# Reshaping a minibinder's interface with a ribonuclease P protein

The target was the ribonuclease P protein component of *Dehalococcoides mccartyi*.

Target sequence: MKHSNRLTRREEYSRVLASGGTYIGQLAVMKAVPNSLELSRVGFIVSKKVGGAVERNRAKRILRESLRTTGLKQGWDIVFIARAKAATVKCAEMERVVKHLLGKAQILSKANEKTSSKAD

Starting binder: SEEEKLKELAAEAAYQIAEHYLEGNEELLKNLEKFYKSDLFKFLKAFDELMKEIERKAKSAKTDKERDELVERKIKEFVKKLKSQ

Predicted structure:
Amino acid sequence: MKHSNRLTRREEYSRVLASGGTYIGQLAVMKAVPNSLELSRVGFIVSKKVGGAVERNRAKRILRESLRTTGLKQGWDIVFIARAKAATVKCAEMERVVKHLLGKAQILSKANEKTSSKAD
Amino acid sequence: SEEEKLKELAAEAAYQIAEHYLEGNEELLKNLEKFYKSDLFKFLKAFDELMKEIERKAKSAKTDKERDELVERKIKEFVKKLKSQ
């Protein structure tokens, strides 16, 4: 039995889209809502306006890679809605946007907030 | 302006959310695209009001499937109204 860190069913997306907090960024909009699981799950919406299958898959890949390097607090269902230009940016640029959105929602893991200091 | 850029991003996301629920319905997808291209900010305003209504009504849904059916129904009704111009 596979339980993943991915939202795959439309009904799972609908719970997030209908009730999640909304965070707007330059390359994506993020909606997020707490779940009652031990892990966080991430889903993606990429419009056909992005392009054909190649461009849409590239946008999803860039988002997934950006998230792979980003620590998430567990217990959240998250949906990223990618802008059309997301297919044309580098992962580093998307990572900065993703971290900013997750930070605003307080979903970044404490380990990933290594900029915290003992000053004061 | 920065506010207009944020509204354009929000409108694009709104379009993508609606499209997500209309997959396979070419007539409604064409109506959605036509209205969005004609007045993106009017679309965003109407969609935001729709999503607030959905959020309120979704609180009484007992299962994820029930909630999904509500969201789909409301979005389809919304896009049908856009068709009438």
């Amino acid at each position: 039995m596979k339980h993943s860190n991915r939202l795959t069913r439309r009904e799972e997306y609908s719970r997030v889209l209908a009730s999640g907090g909304t965070y707007i960024g330059q390359l994506a909009v993020m909606k997020a809502v707490p779940n009652s699981l031990e892990l966080s799950r991430v889903g993606f919406i990429v419009s056909k306006k992005v392009g054909g299958a190649v461009e849409r898959n590239r946008a999803k890949r860039i988002l997934r890679e950006s998230l792979r390097t980003t620590g998430l607090k567990q217990g959240w269902d998250i949906v990223f809605i990618a802008r059309a230009k997301a297919a044309t940016v580098k992962c580093a640029e998307m990572e900065r946007v993703v971290k900013h959105l997750l930070g605003k929602a307080q979903i970044l893991s404490k380990a990933n907030e290594k900029t915290s200091s003992k000053a004061d | 302006s920065e506010e207009e850029k944020l509204k354009e991003l929000a409108a694009e996301a709104a379009y993508q959310i609606a499209e997500h629920y209309l997959e396979g319905n070419e007539e409604l997808l064409k109506n959605l695209e036509k209205f969005y291209k004609s007045d993106l900010f009017k679309f965003l305003k109407a969609f935001d009001e729709l999503m607030k209504e959905i959020e309120r009504k979704a609180k009484s849904a007992k299962t994820d499937k029930e909630r999904d059916e509500l969201v789909e129904r409301k979005i389809k009704e919304f896009v049908k109204k856009l068709k009438s111009q």

Every structure and outcome here came from computational prediction, and none was measured at the bench.

## Helix 1 and the target's hydrophobic patch

The first variant changed binder alanine 13 to glycine and histidine 20 to methionine. The alanine had rested on target Val29 and Ile81, the histidine on target Ile45. With both substitutions, the complex was predicted to be about as stable as before, so the starting design remained the running best. Gly13 only grazed target Ile81, while Met20 added target Arg10 and Tyr13, perhaps trading packing at one site for packing at the other.

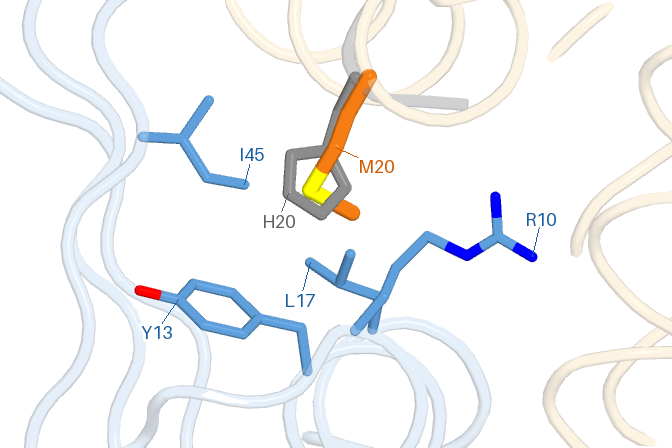
Histidine 20 to methionine beside target Arg10, Tyr13, Leu17 and Ile45, with the old side chain gray, the new orange and target residues blue. These views use one predicted model apiece and draw its polar contacts as dashes; some don't hold up in repeat predictions, and the text doesn't count them.

Next came alanine 13 to methionine, over target Val29 and Ile81, and tyrosine 15 to alanine, removing a ring from target Lys49. This binder was expected to bind less avidly. Met13 also reached target Thr22, but Ala15 kept no steady contact. Crowding against the target's strands or loss of the ring could have been responsible.

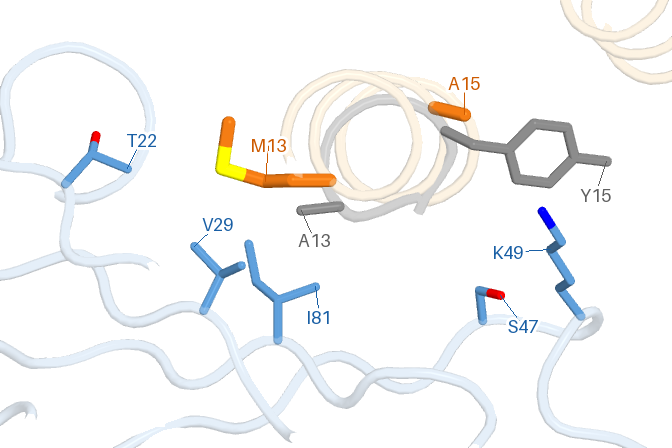
Alanine 13 to methionine and tyrosine 15 to alanine, with target Thr22, Val29, Lys49 and Ile81.

Isoleucine 17 to phenylalanine replaced a side chain lying on target Leu17 and Ile81, and aspartate 64 to asparagine one touching target Glu11. The modelled binder engaged far less tightly than the running best and had no reliable placement. The rigid ring may not have fitted the isoleucine's space, though the lost charge could also have mattered.

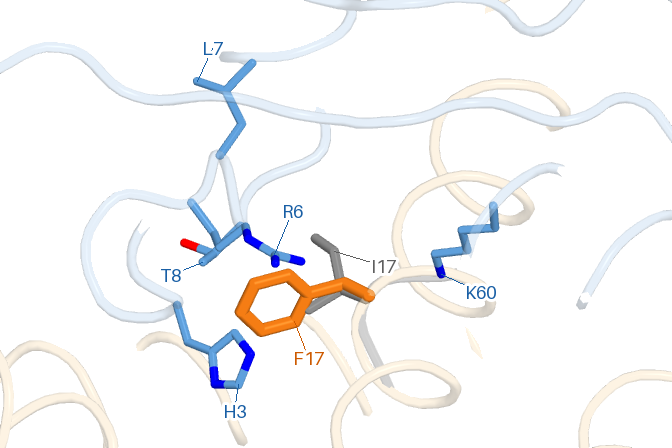
Isoleucine 17 to phenylalanine, with the old binder overlaid on the new pose near target Arg6, Leu7 and Thr8.

## Along the target helix bearing Arg10 and Arg15

Histidine 20 to phenylalanine was paired with arginine 67 to isoleucine; the old residues had touched only target Ile45 and Arg15, respectively. The complex was predicted to be far more stable, and this became the running best. Phe20 lay against target Arg10, Tyr13, Leu17 and Ile45, and Ile67 against target Ser14 and Arg15. Binder Asp64 also reached that arginine. The ring plausibly buried more nonpolar surface, while isoleucine removed a positive charge beside another, but their shares could not be separated.

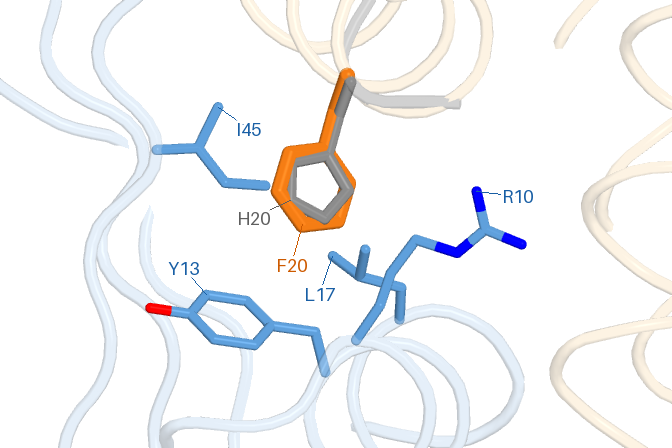
Histidine 20 to phenylalanine among target Arg10, Tyr13, Leu17 and Ile45.

Binder Asp64 now touched target Glu11 and Arg15, and binder Ile67 target Ser14 and Arg15. With aspartate 64 to glutamate and isoleucine 67 to arginine, the binder was expected to bind less avidly. Glu64 formed a salt bridge with target Arg15 but approached target Glu12 and Asp77, and Arg67 lost target Ser14. Repulsion and reduced packing may have outweighed the new bridge.

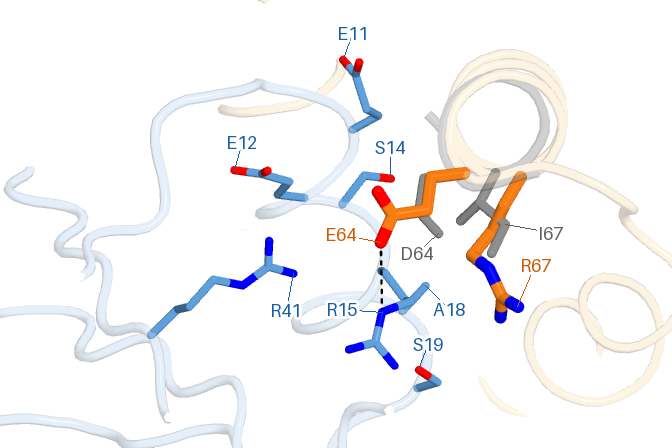
Aspartate 64 to glutamate and isoleucine 67 to arginine, with target Glu11, Glu12, Ser14 and Arg15.

## Around target Ser47

One variant combined glutamine 16 to tryptophan, glutamate 19 to aspartate and phenylalanine 20 to asparagine. Gln16 had hydrogen-bonded to the backbone of target Ser47 and Ala82, Glu19 had bonded to that serine, and Phe20 had covered the patch around target Ile45. Predicted engagement was far less tight than for the running best, and no convincing pose emerged. Adding bulk, shortening a hydrogen-bond partner and removing a hydrophobic ring together probably disrupted the helix's fit.

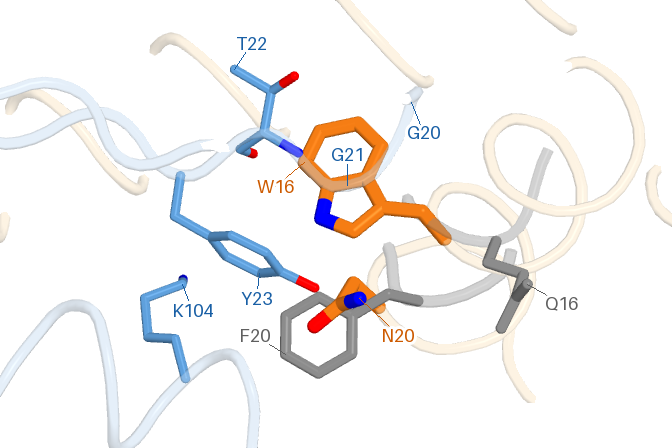
Glutamine 16 to tryptophan and phenylalanine 20 to asparagine, with the old binder overlaid on the new pose near target Thr22 and Tyr23.

Glutamine 16 to serine altered the same backbone-bonding residue, alongside arginine 56 to glutamate at a position without steady target contact. The computed complex was slightly more stable, and both substitutions were carried forward. Ser16 merely brushed target Ile45, Ser47, Ile81 and Ala82. The contacts did not explain the gain, but suggested that the glutamine's hydrogen bonds were dispensable.

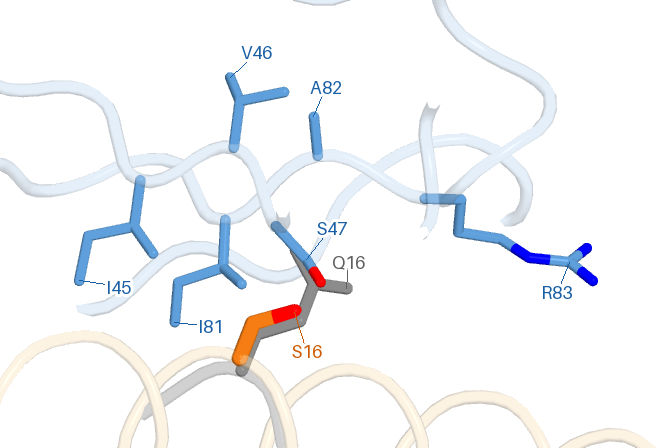
Glutamine 16 to serine near target Ile45, Ser47, Ile81 and Ala82.

## The edge formed by target Ile24 and Arg83

Leucine 9 to tyrosine came with glutamate 55 to lysine. The leucine had sat against target Ile24, Gln26 and Arg83, while the glutamate had skimmed target Ala18 and Ser19. The binder was expected to bind far less avidly. It could not be placed with confidence, leaving the cause open, although added positive charge might suit this arginine-rich surface poorly.

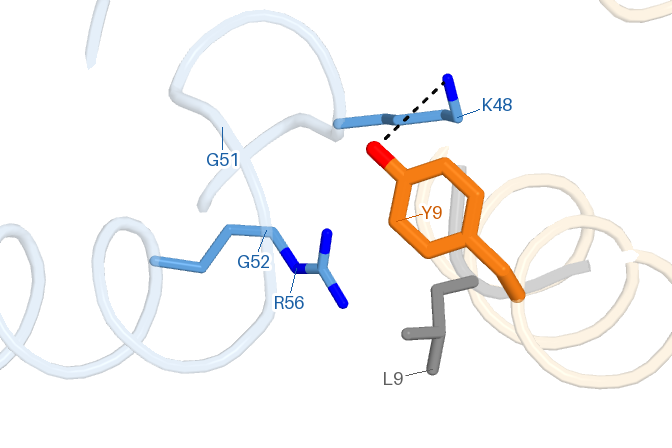
Leucine 9 to tyrosine, with the old binder overlaid on the new pose near target Lys48, Gly51, Gly52 and Arg56.

Leucine 9 to tyrosine appeared again, with asparagine 25 to tyrosine and threonine 63 to serine, both at binder loop positions lacking steady target contact. The modelled binder engaged far less tightly than the running best. Tyr9 kept the leucine's partners and added target Gly25, but binder Tyr21 lost target Arg10 and its hydrogen bond to target Ser14. Neither loop residue gained a partner, so any harm from them was presumably indirect.

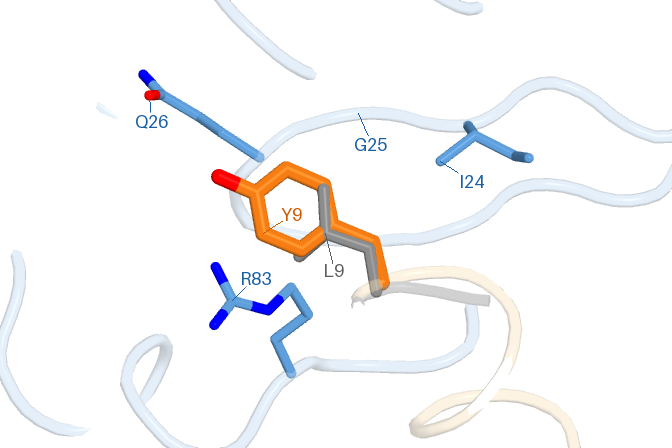
Leucine 9 to tyrosine beside target Ile24, Gly25, Gln26 and Arg83.

The next pair was glutamate 12 to tryptophan and isoleucine 67 to serine. Glu12 had made a salt bridge with target Arg83 and a hydrogen bond to the backbone of target Ala84; Ile67 had covered target Ser14 and Arg15. The complex was predicted to be far less stable. Trp12 spread over target Ser47, Lys49, Arg83 and Ala84, but Ser67 kept only target Arg15, and binder Asp68 and Glu72 no longer packed against target Arg10. The ring's surface apparently could not offset the lost bridge and looser helix 4.

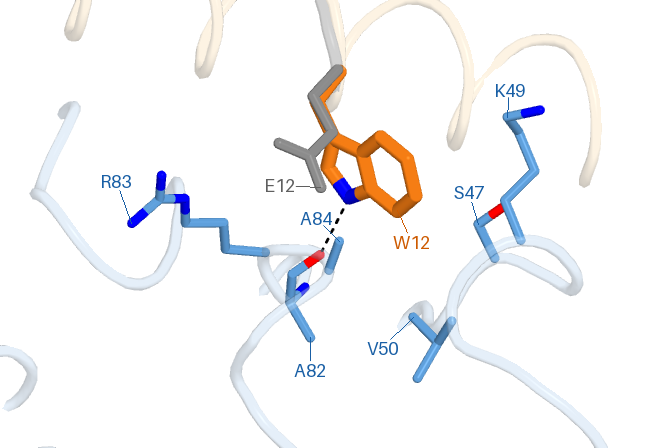
Glutamate 12 to tryptophan among target Ser47, Lys49, Arg83 and Ala84.

Another variant joined leucine 9 to tyrosine, on the target's Ile24 edge, with leucine 40 to proline and threonine 63 to serine, neither at a steady contact. It was expected to bind slightly more avidly and became the running best. Tyr9 again added target Gly25, and binder Leu6 met target Ile24. Both contacts had also appeared in the Tyr25 variant, so the contrast pointed to harm from Tyr25 or help from Pro40, although neither held the target directly.

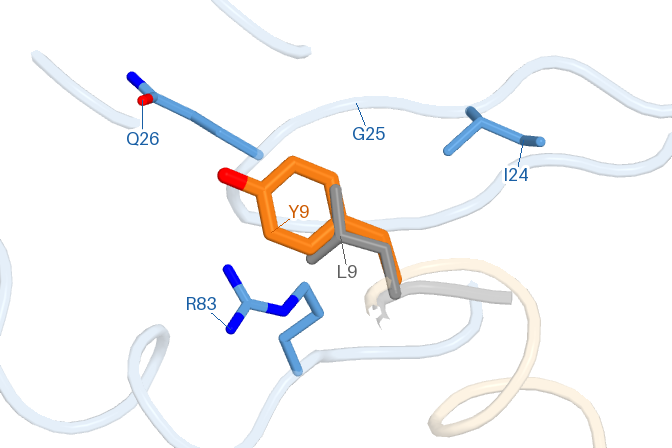
Leucine 9 to tyrosine against target Ile24, Gly25, Gln26 and Arg83.

## The length of helix 1 and its flanks

Serine 16 to histidine and glutamate 55 to threonine altered faint contacts, around target Ser47 and Ala18 respectively. The modelled binder engaged about as tightly as the running best, which was retained. His16 settled on target Ser47 and Ile81, and Thr55 hydrogen-bonded to the backbone of target Ala18. Binder Glu19, however, lost its bond to the backbone of target Lys48, possibly cancelling the gains.

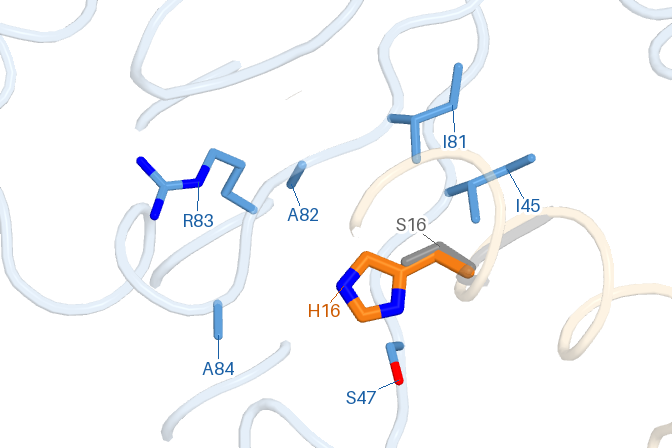
Serine 16 to histidine near target Ser47, Ile81 and Ala82.

Leucine 6 to phenylalanine, tyrosine 21 to lysine and aspartate 64 to arginine followed. Leu6 had touched target Ile24, Tyr21 target Arg10, Ser14 and Leu17, and Asp64 target Glu11 and Arg15. The computed complex was far less stable, with no dependable pose. New positive charges facing the target's arginines were a plausible cause, as was the missing tyrosine ring.

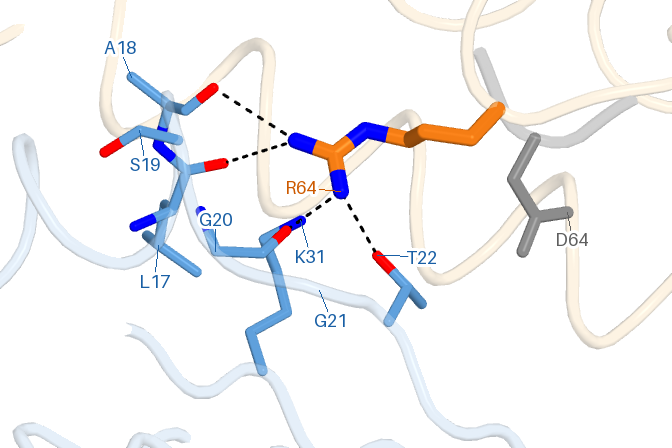
Aspartate 64 to arginine, with the old binder overlaid on the new pose near target Leu17, Ala18, Ser19 and Lys31.

Glutamate 12 to tryptophan, replacing the partner of target Arg83, was then combined with alanine 13 to valine over target Val29 and Ile81. The binder was expected to bind less avidly. Trp12 gained target Lys49 and Val50 at the cost of the salt bridge, Val13 found no new partners, and binder Leu6 and Tyr9 left target Ile24. The extra bulk may have lifted the start of helix 1.

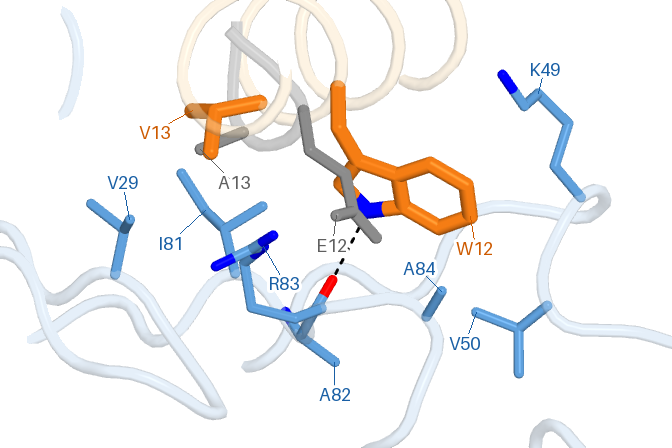
Glutamate 12 to tryptophan and alanine 13 to valine, with target Val29, Lys49, Ile81 and Arg83.

Tyrosine 15 to tryptophan enlarged the ring on target Lys49, while isoleucine 67 to histidine changed the cover over target Ser14 and Arg15. Predicted engagement was about as tight as for the running best, and neither substitution was kept. Both new side chains retained the old partners, suggesting some latitude in how these surfaces were covered.

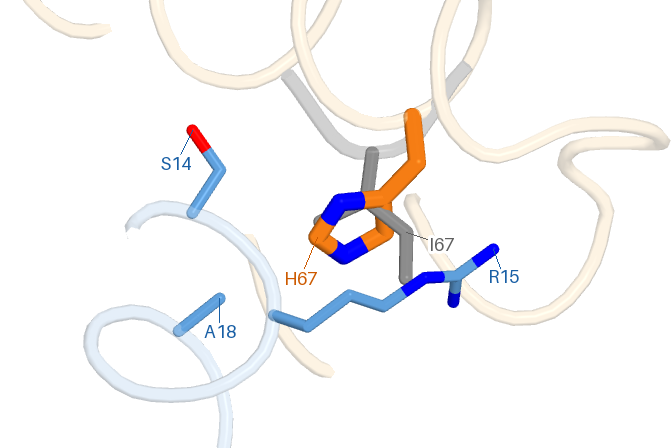
Isoleucine 67 to histidine beside target Ser14, Arg15 and Ala18.

## The central patch and its rim

Phenylalanine 20 to valine shrank the residue spanning target Arg10, Tyr13, Leu17 and Ile45, and aspartate 64 to glutamate lengthened the one on target Glu11 and Arg15. The complex was predicted to be less stable. Val20 lost target Tyr13 and Leu17. Glu64 again bridged to target Arg15, but lay close to target Glu11, Glu12 and Asp77. Thinner packing and charge repulsion could each have contributed.

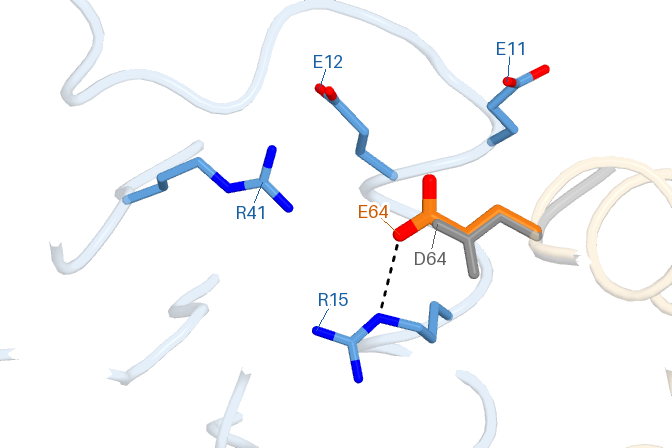
Aspartate 64 to glutamate near target Glu11, Glu12, Arg15 and Arg41.

Tyrosine 9 to leucine removed the ring from target Ile24, Gly25, Gln26 and Arg83, while glutamate 23 to serine changed a loop residue with no steady partner. The binder was expected to bind much as before, and the running best stood. Leu9 held only target Ile24 and Arg83, suggesting that the tyrosine's wider reach counted for little.

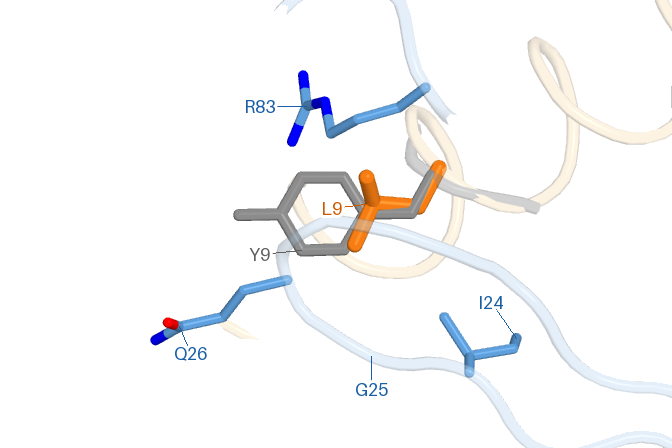
Tyrosine 9 to leucine beside target Ile24, Gly25, Gln26 and Arg83.

Leucine 6 to glutamate, on target Ile24, accompanied phenylalanine 20 to histidine on the central patch and isoleucine 67 to arginine over target Ser14 and Arg15. The modelled binder engaged about as tightly as the running best, which stayed in place. Glu6 still touched target Ile24, His20 kept only target Ile45, and Arg67 sat against the like charge of target Arg15. The contacts did not explain why undoing a previously valuable pair cost so little; the intervening substitutions or Glu6 may have compensated.

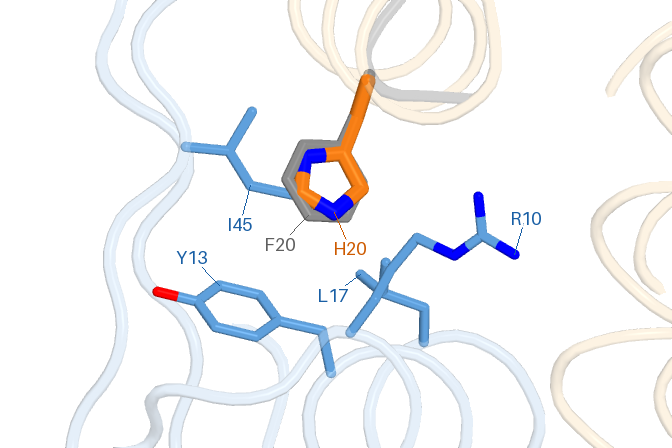
Phenylalanine 20 to histidine among target Arg10, Tyr13, Leu17 and Ile45.

Glutamate 19 to tyrosine was combined with tyrosine 21 to tryptophan and aspartate 64 to asparagine. Glu19 had hydrogen-bonded to target Ser47 and the Lys48 backbone, Tyr21 had bonded to target Ser14, and Asp64 had touched target Glu11 and Arg15. The computed complex was far less stable. Tyr19 only leaned on target Lys48, Trp21 kept target Leu17 and made a backbone hydrogen bond with target Arg10, and Asn64 lost target Arg15. Giving up several polar interactions at once probably loosened the fit.

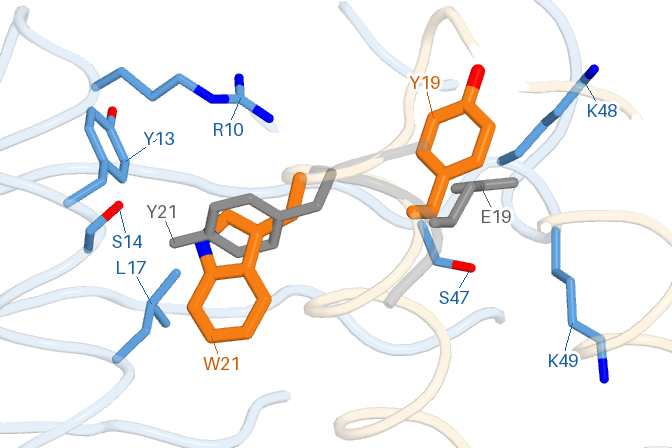
Tyrosine 21 to tryptophan and glutamate 19 to tyrosine, with target Arg10, Ser14, Leu17, Ser47 and Lys48.

## The whole interface

The best design overall carried Tyr9, Ser16, Phe20, Pro40, Glu56, Ser63 and Ile67. It was predicted to bind far better than the start, through a confidently modelled interface.

Final binder: SEEEKLKEYAAEAAYSIAEFYLEGNEELLKNLEKFYKSDPFKFLKAFDELMKEIEEKAKSAKSDKEIDELVERKIKEFVKKLKSQ

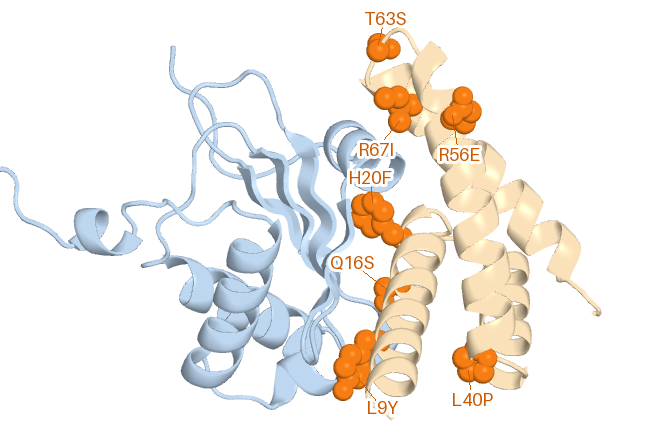
The final complex, with the target pale blue, the binder pale orange and side chains that differ from the start as orange spheres.

The predictions favored a nonpolar stripe on binder helix 1: a small residue at 13 over target Val29 and Ile81, isoleucine at 17 on target Leu17 and Ile81, and phenylalanine at 20 between target Tyr13 and Ile45. Binder Phe20 and Ile67 together brought the largest gain, though a later background tolerated their loss. Binder position 9 accepted leucine or tyrosine, 15 tyrosine or tryptophan, and 16 glutamine, serine or histidine.

Around that stripe, the favored designs matched polar groups to the target. Binder Glu12 paired with target Arg83, binder Asp68 and Glu72 (never varied) with target Arg10, binder Glu19 with target Ser47, and binder Tyr21 with target Ser14. At binder position 64, the short aspartate seemed suited to reaching target Arg15 without straying toward the acids beyond.

The predictions argued against bulk at binder positions 12, 13 and 17, replacement of Glu19, Tyr21 or Asp64, and new positive charge at 21, 55 or 64. Each warning rested on combined substitutions, so none established a single cause.